A lone arginine stood out among the leucines, isoleucines, prolines and phenylalanines that made up most of the binding site on this target, a bacterial VapC family toxin from a type II toxin-antitoxin system. The binder was a helical minibinder of 77 residues. Every structure here was computed, and every verdict on binding is a prediction drawn from a modeled interface rather than a measurement.

Target sequence: MNLLLDTHTLLWFLADSTKLTTAAKSVIEDPANKRWLSPISLLEIAIKIRIDKLRVAEPFDALFPSSLLMNKIELIPILPRHIAPLTALPMYHRDPFDRLIAATAQADDFVLVSADSAFDRYGLARIW

Starting binder sequence: SEIIEELEQYREKAKRARKKVEDEEIKFQFKILIYMIEVALLIIKFVDTSDEGIKELIKQMYDVVKETAKELLAEVQ

Structure prediction before any mutation:
């Protein structure tokens, strides 16, 4: 499967957090699956650290890129098809970051790994 | 616009720097920066600015990308 990790799933996976379900952890760690991250999630993290809305155990540049390389998490090359639906998607998420992640998962048929059941309203495949 | 031109200049500087750098982790840092710039440019170009939430997102992306580019480019020369 091609898995898309949402921002919280990434952070919980890197921290080995108990908030990550056994099912989510199992599919992320399965070598038969591919792990993908949107640059949108990296922008979200960087912005939230800068404005003191997110605290992480390590600085951004110490946590990335090494954690992505070590865990074989690949970055999606974002294209117009991933952004264009932003204005057409229903407002089930107020946060534009979450809407952009949903648009990416729809466009490229990712299986989303996310605790947020609001993504189900877009008709996305989701594991948690 | 000035924002678009500035981001395109940072993208080109980052691409050039990435080609010159030998360290794989630093190369990947430039890849991350380039991809973040490309996302910011796509949002600015494709999403019309009447939404106040999107306007604030654009400002925050611009600020983060600009500061990240300055820091990373300074580290390599």
């Amino acid at each position: 499967m091609n898995l898309l990790l949402d921002t919280h799933t990434l952070l919980w996976f890197l921290a080995d957090s108990t908030k990550l379900t056994t099912a989510a952890k199992s599919v992320i760690e399965d070598p038969a699956n591919k792990r993908w991250l949107s640059p949108i999630s990296l922008l979200e993290i960087a912005i939230k650290i800068r404005i003191d809305k997110l605290r992480v155990a390590e600085p951004f540049d110490a946590l990335f890129p090494s954690s992505l390389l070590m865990n074989k998490i690949e970055l999606i090359p974002i294209l117009p098809r991933h952004i264009a639906p932003l204005t057409a998607l229903p407002m089930y998420h107020r946060d534009p970051f979450d809407r952009l992640i949903a648009a990416t998962a729809q466009a490229d048929d990712f299986v989303l790994v996310s605790a947020d059941s609001a993504f189900d309203r877009y008709g996305l495949a989701r594991i948690w | 616009s000035e924002i678009i031109e500035e981001l395109e200049q940072y993208r080109e500087k980052a691409k050039r720097a990435r080609k010159k750098v030998e360290d794989e982790e630093i190369k990947f840092q430039f890849k991350i920066l380039i991809y973040m710039i490309e996302v910011a440019l796509l949002i600015i170009k494709f999403v019309d600015t009447s939404d106040e939430g999107i306007k604030e997102l654009i400002k925050q992306m611009y600020d983060v990308v600009k500061e990240t580019a300055k820091e990373l480019l300074a580290e390599v020369q």

The binder's second helix lay along a hydrophobic stretch that included the target's Pro39, Leu42, Leu43, Pro65 and Leu75 to Pro80. Its third helix met the target's Ile47, Pro96, Phe97 and that arginine, Arg50. Each variant was built from and compared with the parent sequence, meaning the best design so far, initially the starting binder.

Changing the binder's Leu57 to Asn gave a large predicted loss. In the third helix, the leucine had rested against the target's Pro96 and Phe97, whereas the variant could not be placed on the target with confidence. A small polar amide was probably a poor partner for those nonpolar rings, and the substitution was dropped.

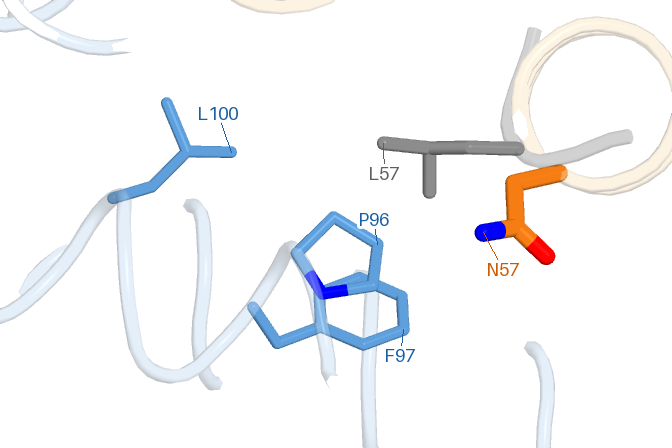
Leu57 to Asn, laid onto the parent's pose near the target's Pro96, Phe97 and Leu100, with the old side chain in gray, the new one in orange and target residues in blue. Each close-up shows one of several predicted models, with close polar atoms joined by dashes; a bond that most other predictions lack is treated as absent in the text.

The next variant combined Met36 to Gln, Val65 to Phe and Glu67 to Asp, and the predicted loss was large. The binder's Met36, in the second helix, had lain against the target's Leu42 and Leu43. In the third helix, Val65 had only grazed the target's Leu43, as Glu67 had its Arg50. No reliable binding arrangement emerged. Added polarity, added bulk or a shortened acid could each have contributed, so none could be blamed individually.

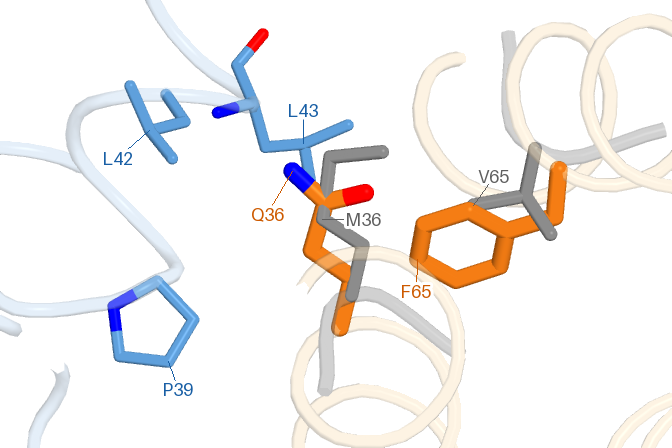
Met36 to Gln and Val65 to Phe, with the target's Pro39, Leu42 and Leu43.

Leu57 to Phe in the binder produced a plain predicted loss. The phenylalanine still met the target's Pro96 and Phe97, so the contacts alone did not explain the decline. Nonpolar character may have preserved the pose while the flat ring fitted less well than leucine, which was kept.

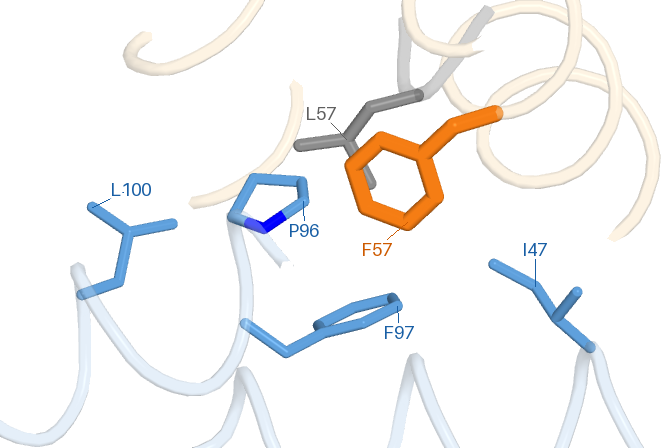
Leu57 to Phe among the target's Ile47, Pro96, Phe97 and Leu100.

A large predicted loss followed the substitution of the binder's Met36 to Val, and the model no longer settled on a dependable pose. Valine is hydrophobic but short and branched near the backbone, so it may have failed to reach the target's Leu42 and Leu43 as methionine had.

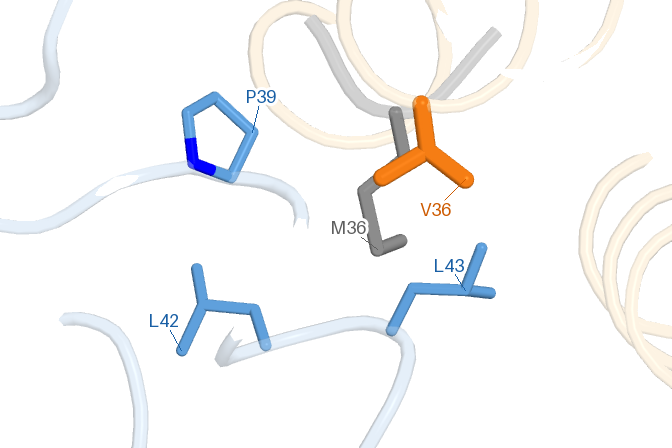
Met36 to Val beside the target's Pro39, Leu42 and Leu43.

With Tyr35 to Trp, the binder showed a large predicted loss. This second-helix tyrosine had covered the target's Pro39 and the loop residues Leu75, Ile76 and Pro77, but the variant's position on the target was uncertain. Aromatic rings often sit well against proline, which suggested that the trouble lay in tryptophan's greater size or different shape.

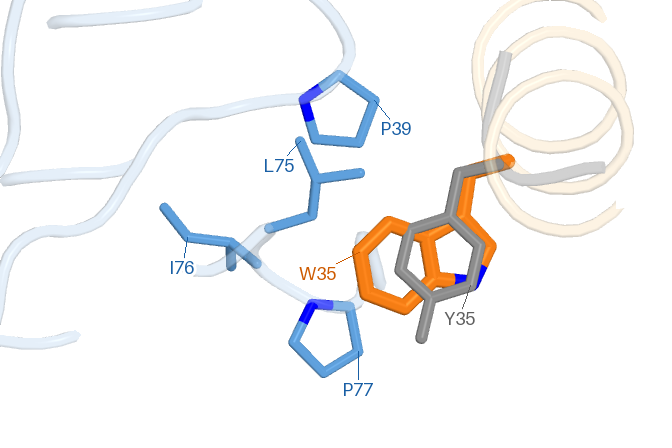
Tyr35 to Trp with the target's Pro39, Leu75, Ile76 and Pro77.

Ile32 to Met, also in the binder's second helix, yielded a plain predicted gain. Isoleucine had touched the target's Leu42 and Pro65. Methionine kept both and reached Phe60, Phe64 and Leu75 as well. Its longer, flexible side chain apparently filled hydrophobic space that isoleucine had left open, and its sulfur is a good neighbor for aromatic rings. This variant became the parent sequence.

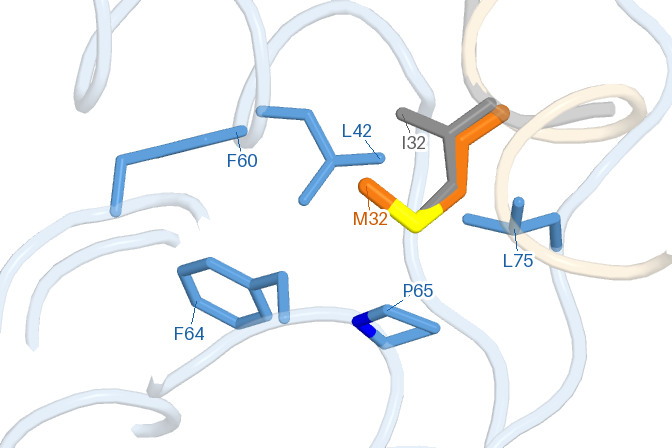
Ile32 to Met among the target's Leu42, Phe60, Phe64, Pro65 and Leu75.

Tyr35 to Trp was then tried in the binder carrying Met32, and it again came out as a large predicted loss. Tyrosine's contacts with the target's Pro39 and Leu75 to Pro77 gave way to an unreliable pose. The fuller packing nearby had evidently not made tryptophan acceptable, and Tyr35 stayed.

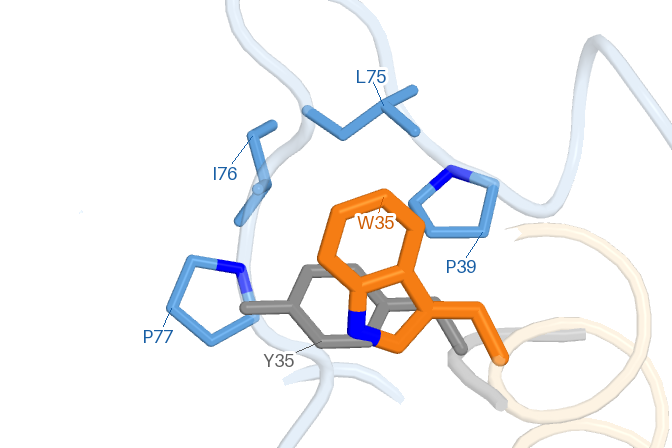
Tyr35 to Trp in the Met32 background, beside the target's Pro39, Leu75, Ile76 and Pro77.

Changing the binder's Met36 to Tyr led to a large predicted loss, with no trustworthy placement on the target. A rigid ring was perhaps too wide for the space beside the target's Leu42 and Leu43. Taken with valine, this suggested that the position needed a particular shape as well as a nonpolar surface.

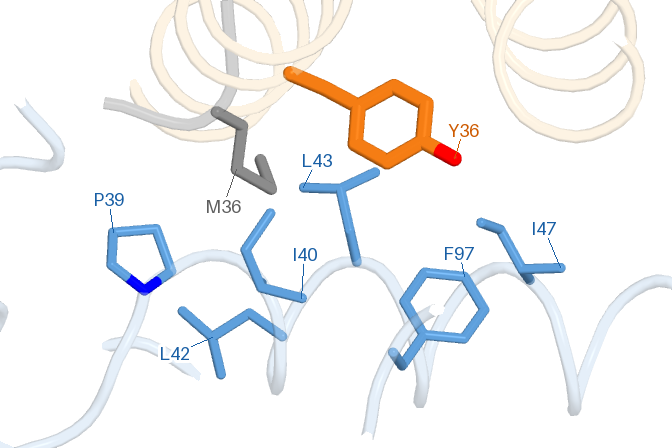
Met36 to Tyr with the target's Pro39, Ile40, Leu42, Leu43, Ile47 and Phe97.

For Val64 to Asp, in the binder's third helix, the prediction was a large loss. Valine had nestled against the target's Ala46 and Ile47, and the aspartate variant lacked a credible pose. Although the target's Arg50 was nearby, the cost of stripping water from a carboxylate against nonpolar residues probably outweighed any attraction. The parent kept its valine.

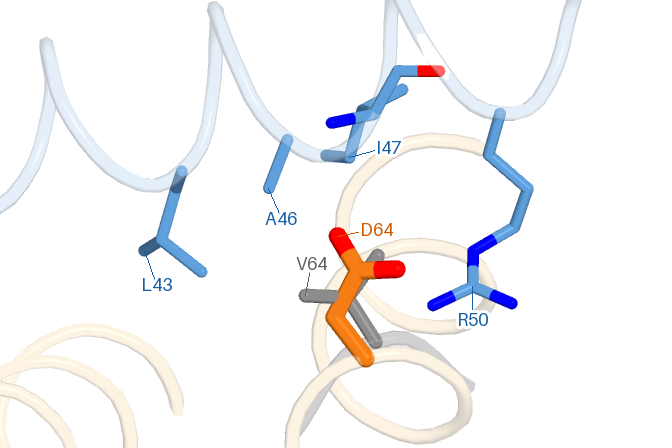
Val64 to Asp, laid onto the parent's pose near the target's Leu43, Ala46, Ile47 and Arg50.

The binder's Glu75 to Lys left the prediction essentially unchanged. Neither side chain made a lasting contact with the target from this spot near the end of the third helix, which plausibly explained why even a charge reversal mattered so little. The substitution was not carried forward.

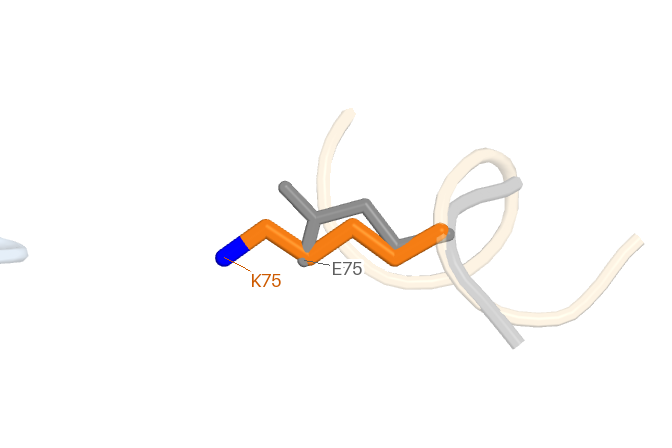
Glu75 to Lys, with no target residue close enough to be drawn.

Met36 to Arg in the binder brought a large predicted loss, and the complex could not be modeled convincingly. Arginine is long and flexible like methionine, but it would have brought a charge up to the target's Leu42 and Leu43. The alternatives tried here all fitted one reading, that the position favored a side chain at once long, slender and nonpolar.

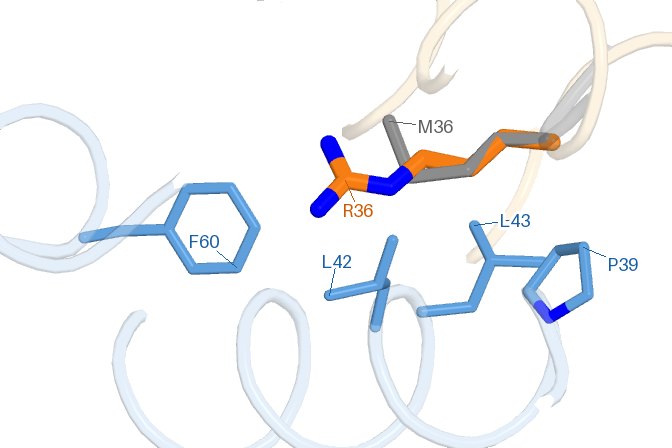
Met36 to Arg, laid onto the parent's pose near the target's Pro39, Leu42, Leu43 and Phe60.

The variant with Gln29 to Trp registered a large predicted loss. Glutamine, in the binder's second helix, had leaned on the target's Pro65, while tryptophan left the pose in doubt. The bulky indole may have crowded a spot that suited a slimmer side chain with a polar tip.

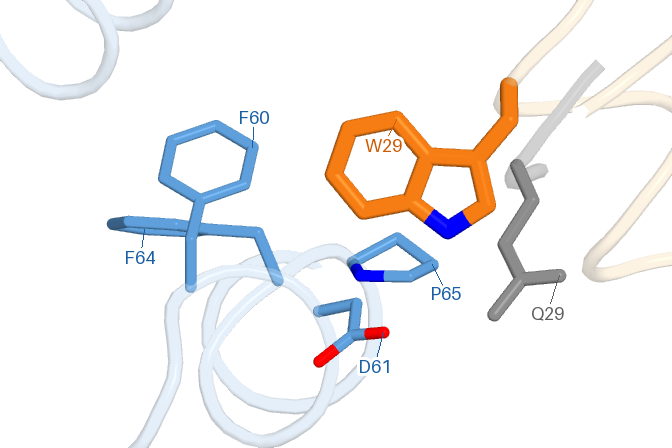
Gln29 to Trp beside the target's Phe60, Asp61, Phe64 and Pro65.

Gln60 to Trp, in the binder's third helix, resulted in a large predicted loss. Glutamine had lain against the target's Ile47, and no secure arrangement was found for the variant. Despite the hydrophobic surroundings, there may have been too little room for the rings. Both glutamines remained in the parent sequence.

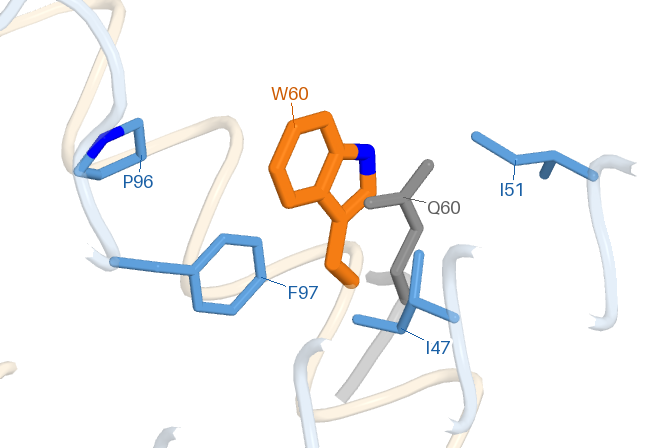
Gln60 to Trp near the target's Ile47, Ile51, Pro96 and Phe97.

Changing Ile44 to Asn, late in the binder's second helix, gave a large predicted gain. Neither residue touched the target consistently, although the binder's Phe46 picked up a contact with the target's Ala84. The contacts did not account for so big an effect. One possibility was that asparagine altered how the helix ended and so adjusted its neighbors. The variant became the new parent sequence.

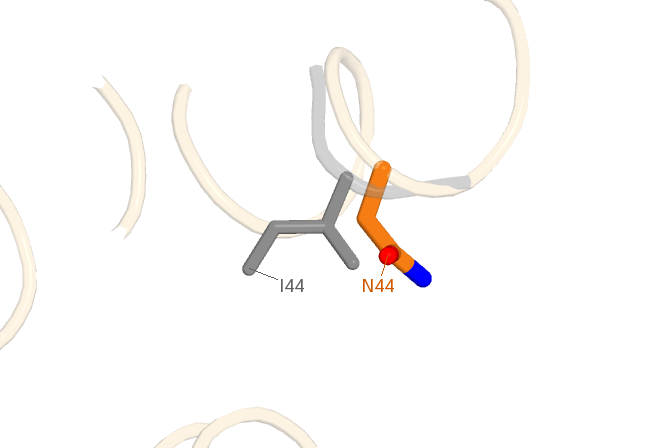
Ile44 to Asn, with no target residue near enough to appear.

Together, Gln29 to Lys, Phe46 to Tyr and Val47 to Leu made for a plain predicted gain. The binder's Lys29 kept the contact with the target's Pro65, consistent with a slim, polar-tipped side chain fitting there. Tyr46 lay on the target's Pro80 and Ala84, as phenylalanine had. In the loop after the binder's second helix, Val47 had met the target's Leu86 and Thr87, whereas Leu47 met Ile83 and Leu86. That more hydrophobic pairing may have helped, but no substitution was tested alone, so the credit belonged to the set. All three entered the parent sequence.

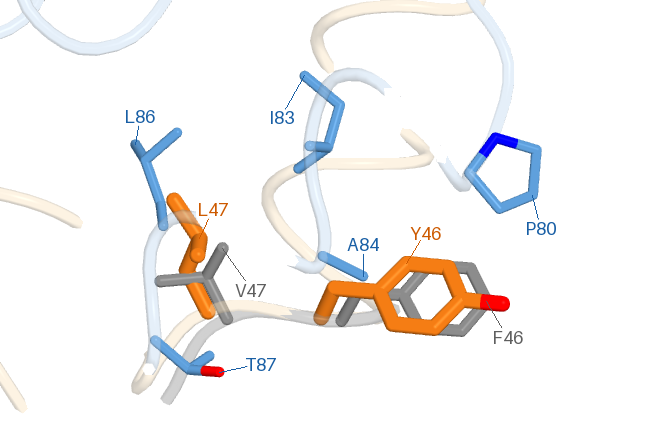
Phe46 to Tyr and Val47 to Leu, with the target's Pro80, Ile83, Ala84, Leu86 and Thr87.

Leu57 to Arg in the binder caused a large predicted loss. Arginine formed a salt bridge with the target's Asp95 and still touched Phe97, but it gave up Pro96, and the binder's Ile43 lost contact with the target's Ile83. The new charge pair apparently did not repay the lost packing. Alongside asparagine and phenylalanine, this pointed to a preference for a medium-sized aliphatic side chain, and leucine was retained.

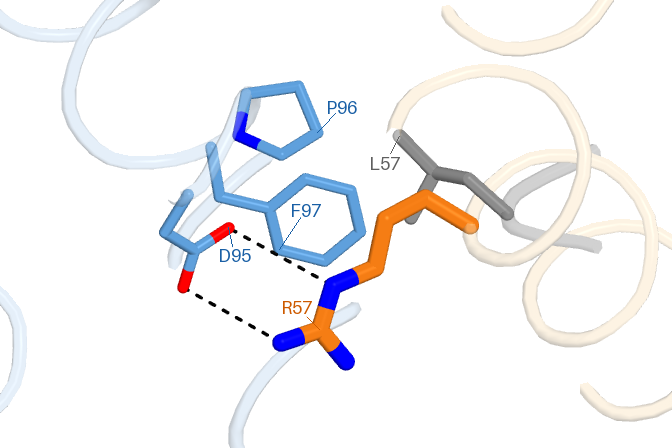
Leu57 to Arg beside the target's Asp95, Pro96 and Phe97.

The best design overall therefore carried Gln29 to Lys, Ile32 to Met, Ile44 to Asn, Phe46 to Tyr and Val47 to Leu. It showed a large predicted gain over the starting binder, and its interface was modeled with confidence.

Final binder sequence: SEIIEELEQYREKAKRARKKVEDEEIKFKFKMLIYMIEVALLINKYLDTSDEGIKELIKQMYDVVKETAKELLAEVQ

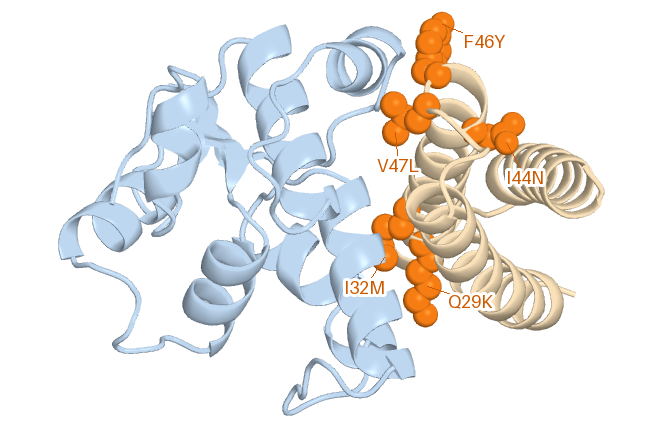
The whole final complex, with the target in pale blue, the binder in pale orange and the side chains that differ from the start as orange spheres.

For this target, the predictions favored closely fitted hydrophobic packing. On the binder's second helix, that meant methionine at position 32 reaching the target's Phe60 and Phe64, tyrosine at 35 over its Pro39 and Leu75 to Pro77, and methionine at 36 against its Leu42 and Leu43. The binder's Phe28, Val39, Leu42, Ile43 and Met61 extended this surface, though they were never varied. On the third helix, the models preferred leucine at 57 against the target's Pro96 and Phe97, glutamine at 60 beside its Ile47, and a small nonpolar valine at 64 against its Ala46 and Ile47. Asn44 was favored without any steady target contact, and Lys29, Tyr46 and Leu47 were favored as a group.

Charge seemed to belong at the margins, where the binder's Glu67 formed a salt bridge with the target's Arg50 in the final model, while its Glu71 remained near the like-charged Asp61 of the target, an untested possible weakness. The predictions argued against tryptophan at binder positions 29, 35 and 60, against shortening or widening the side chain at 36, against an aromatic ring at 57, and against placing a charge at 36, 57 or 64, even where a salt bridge was within reach.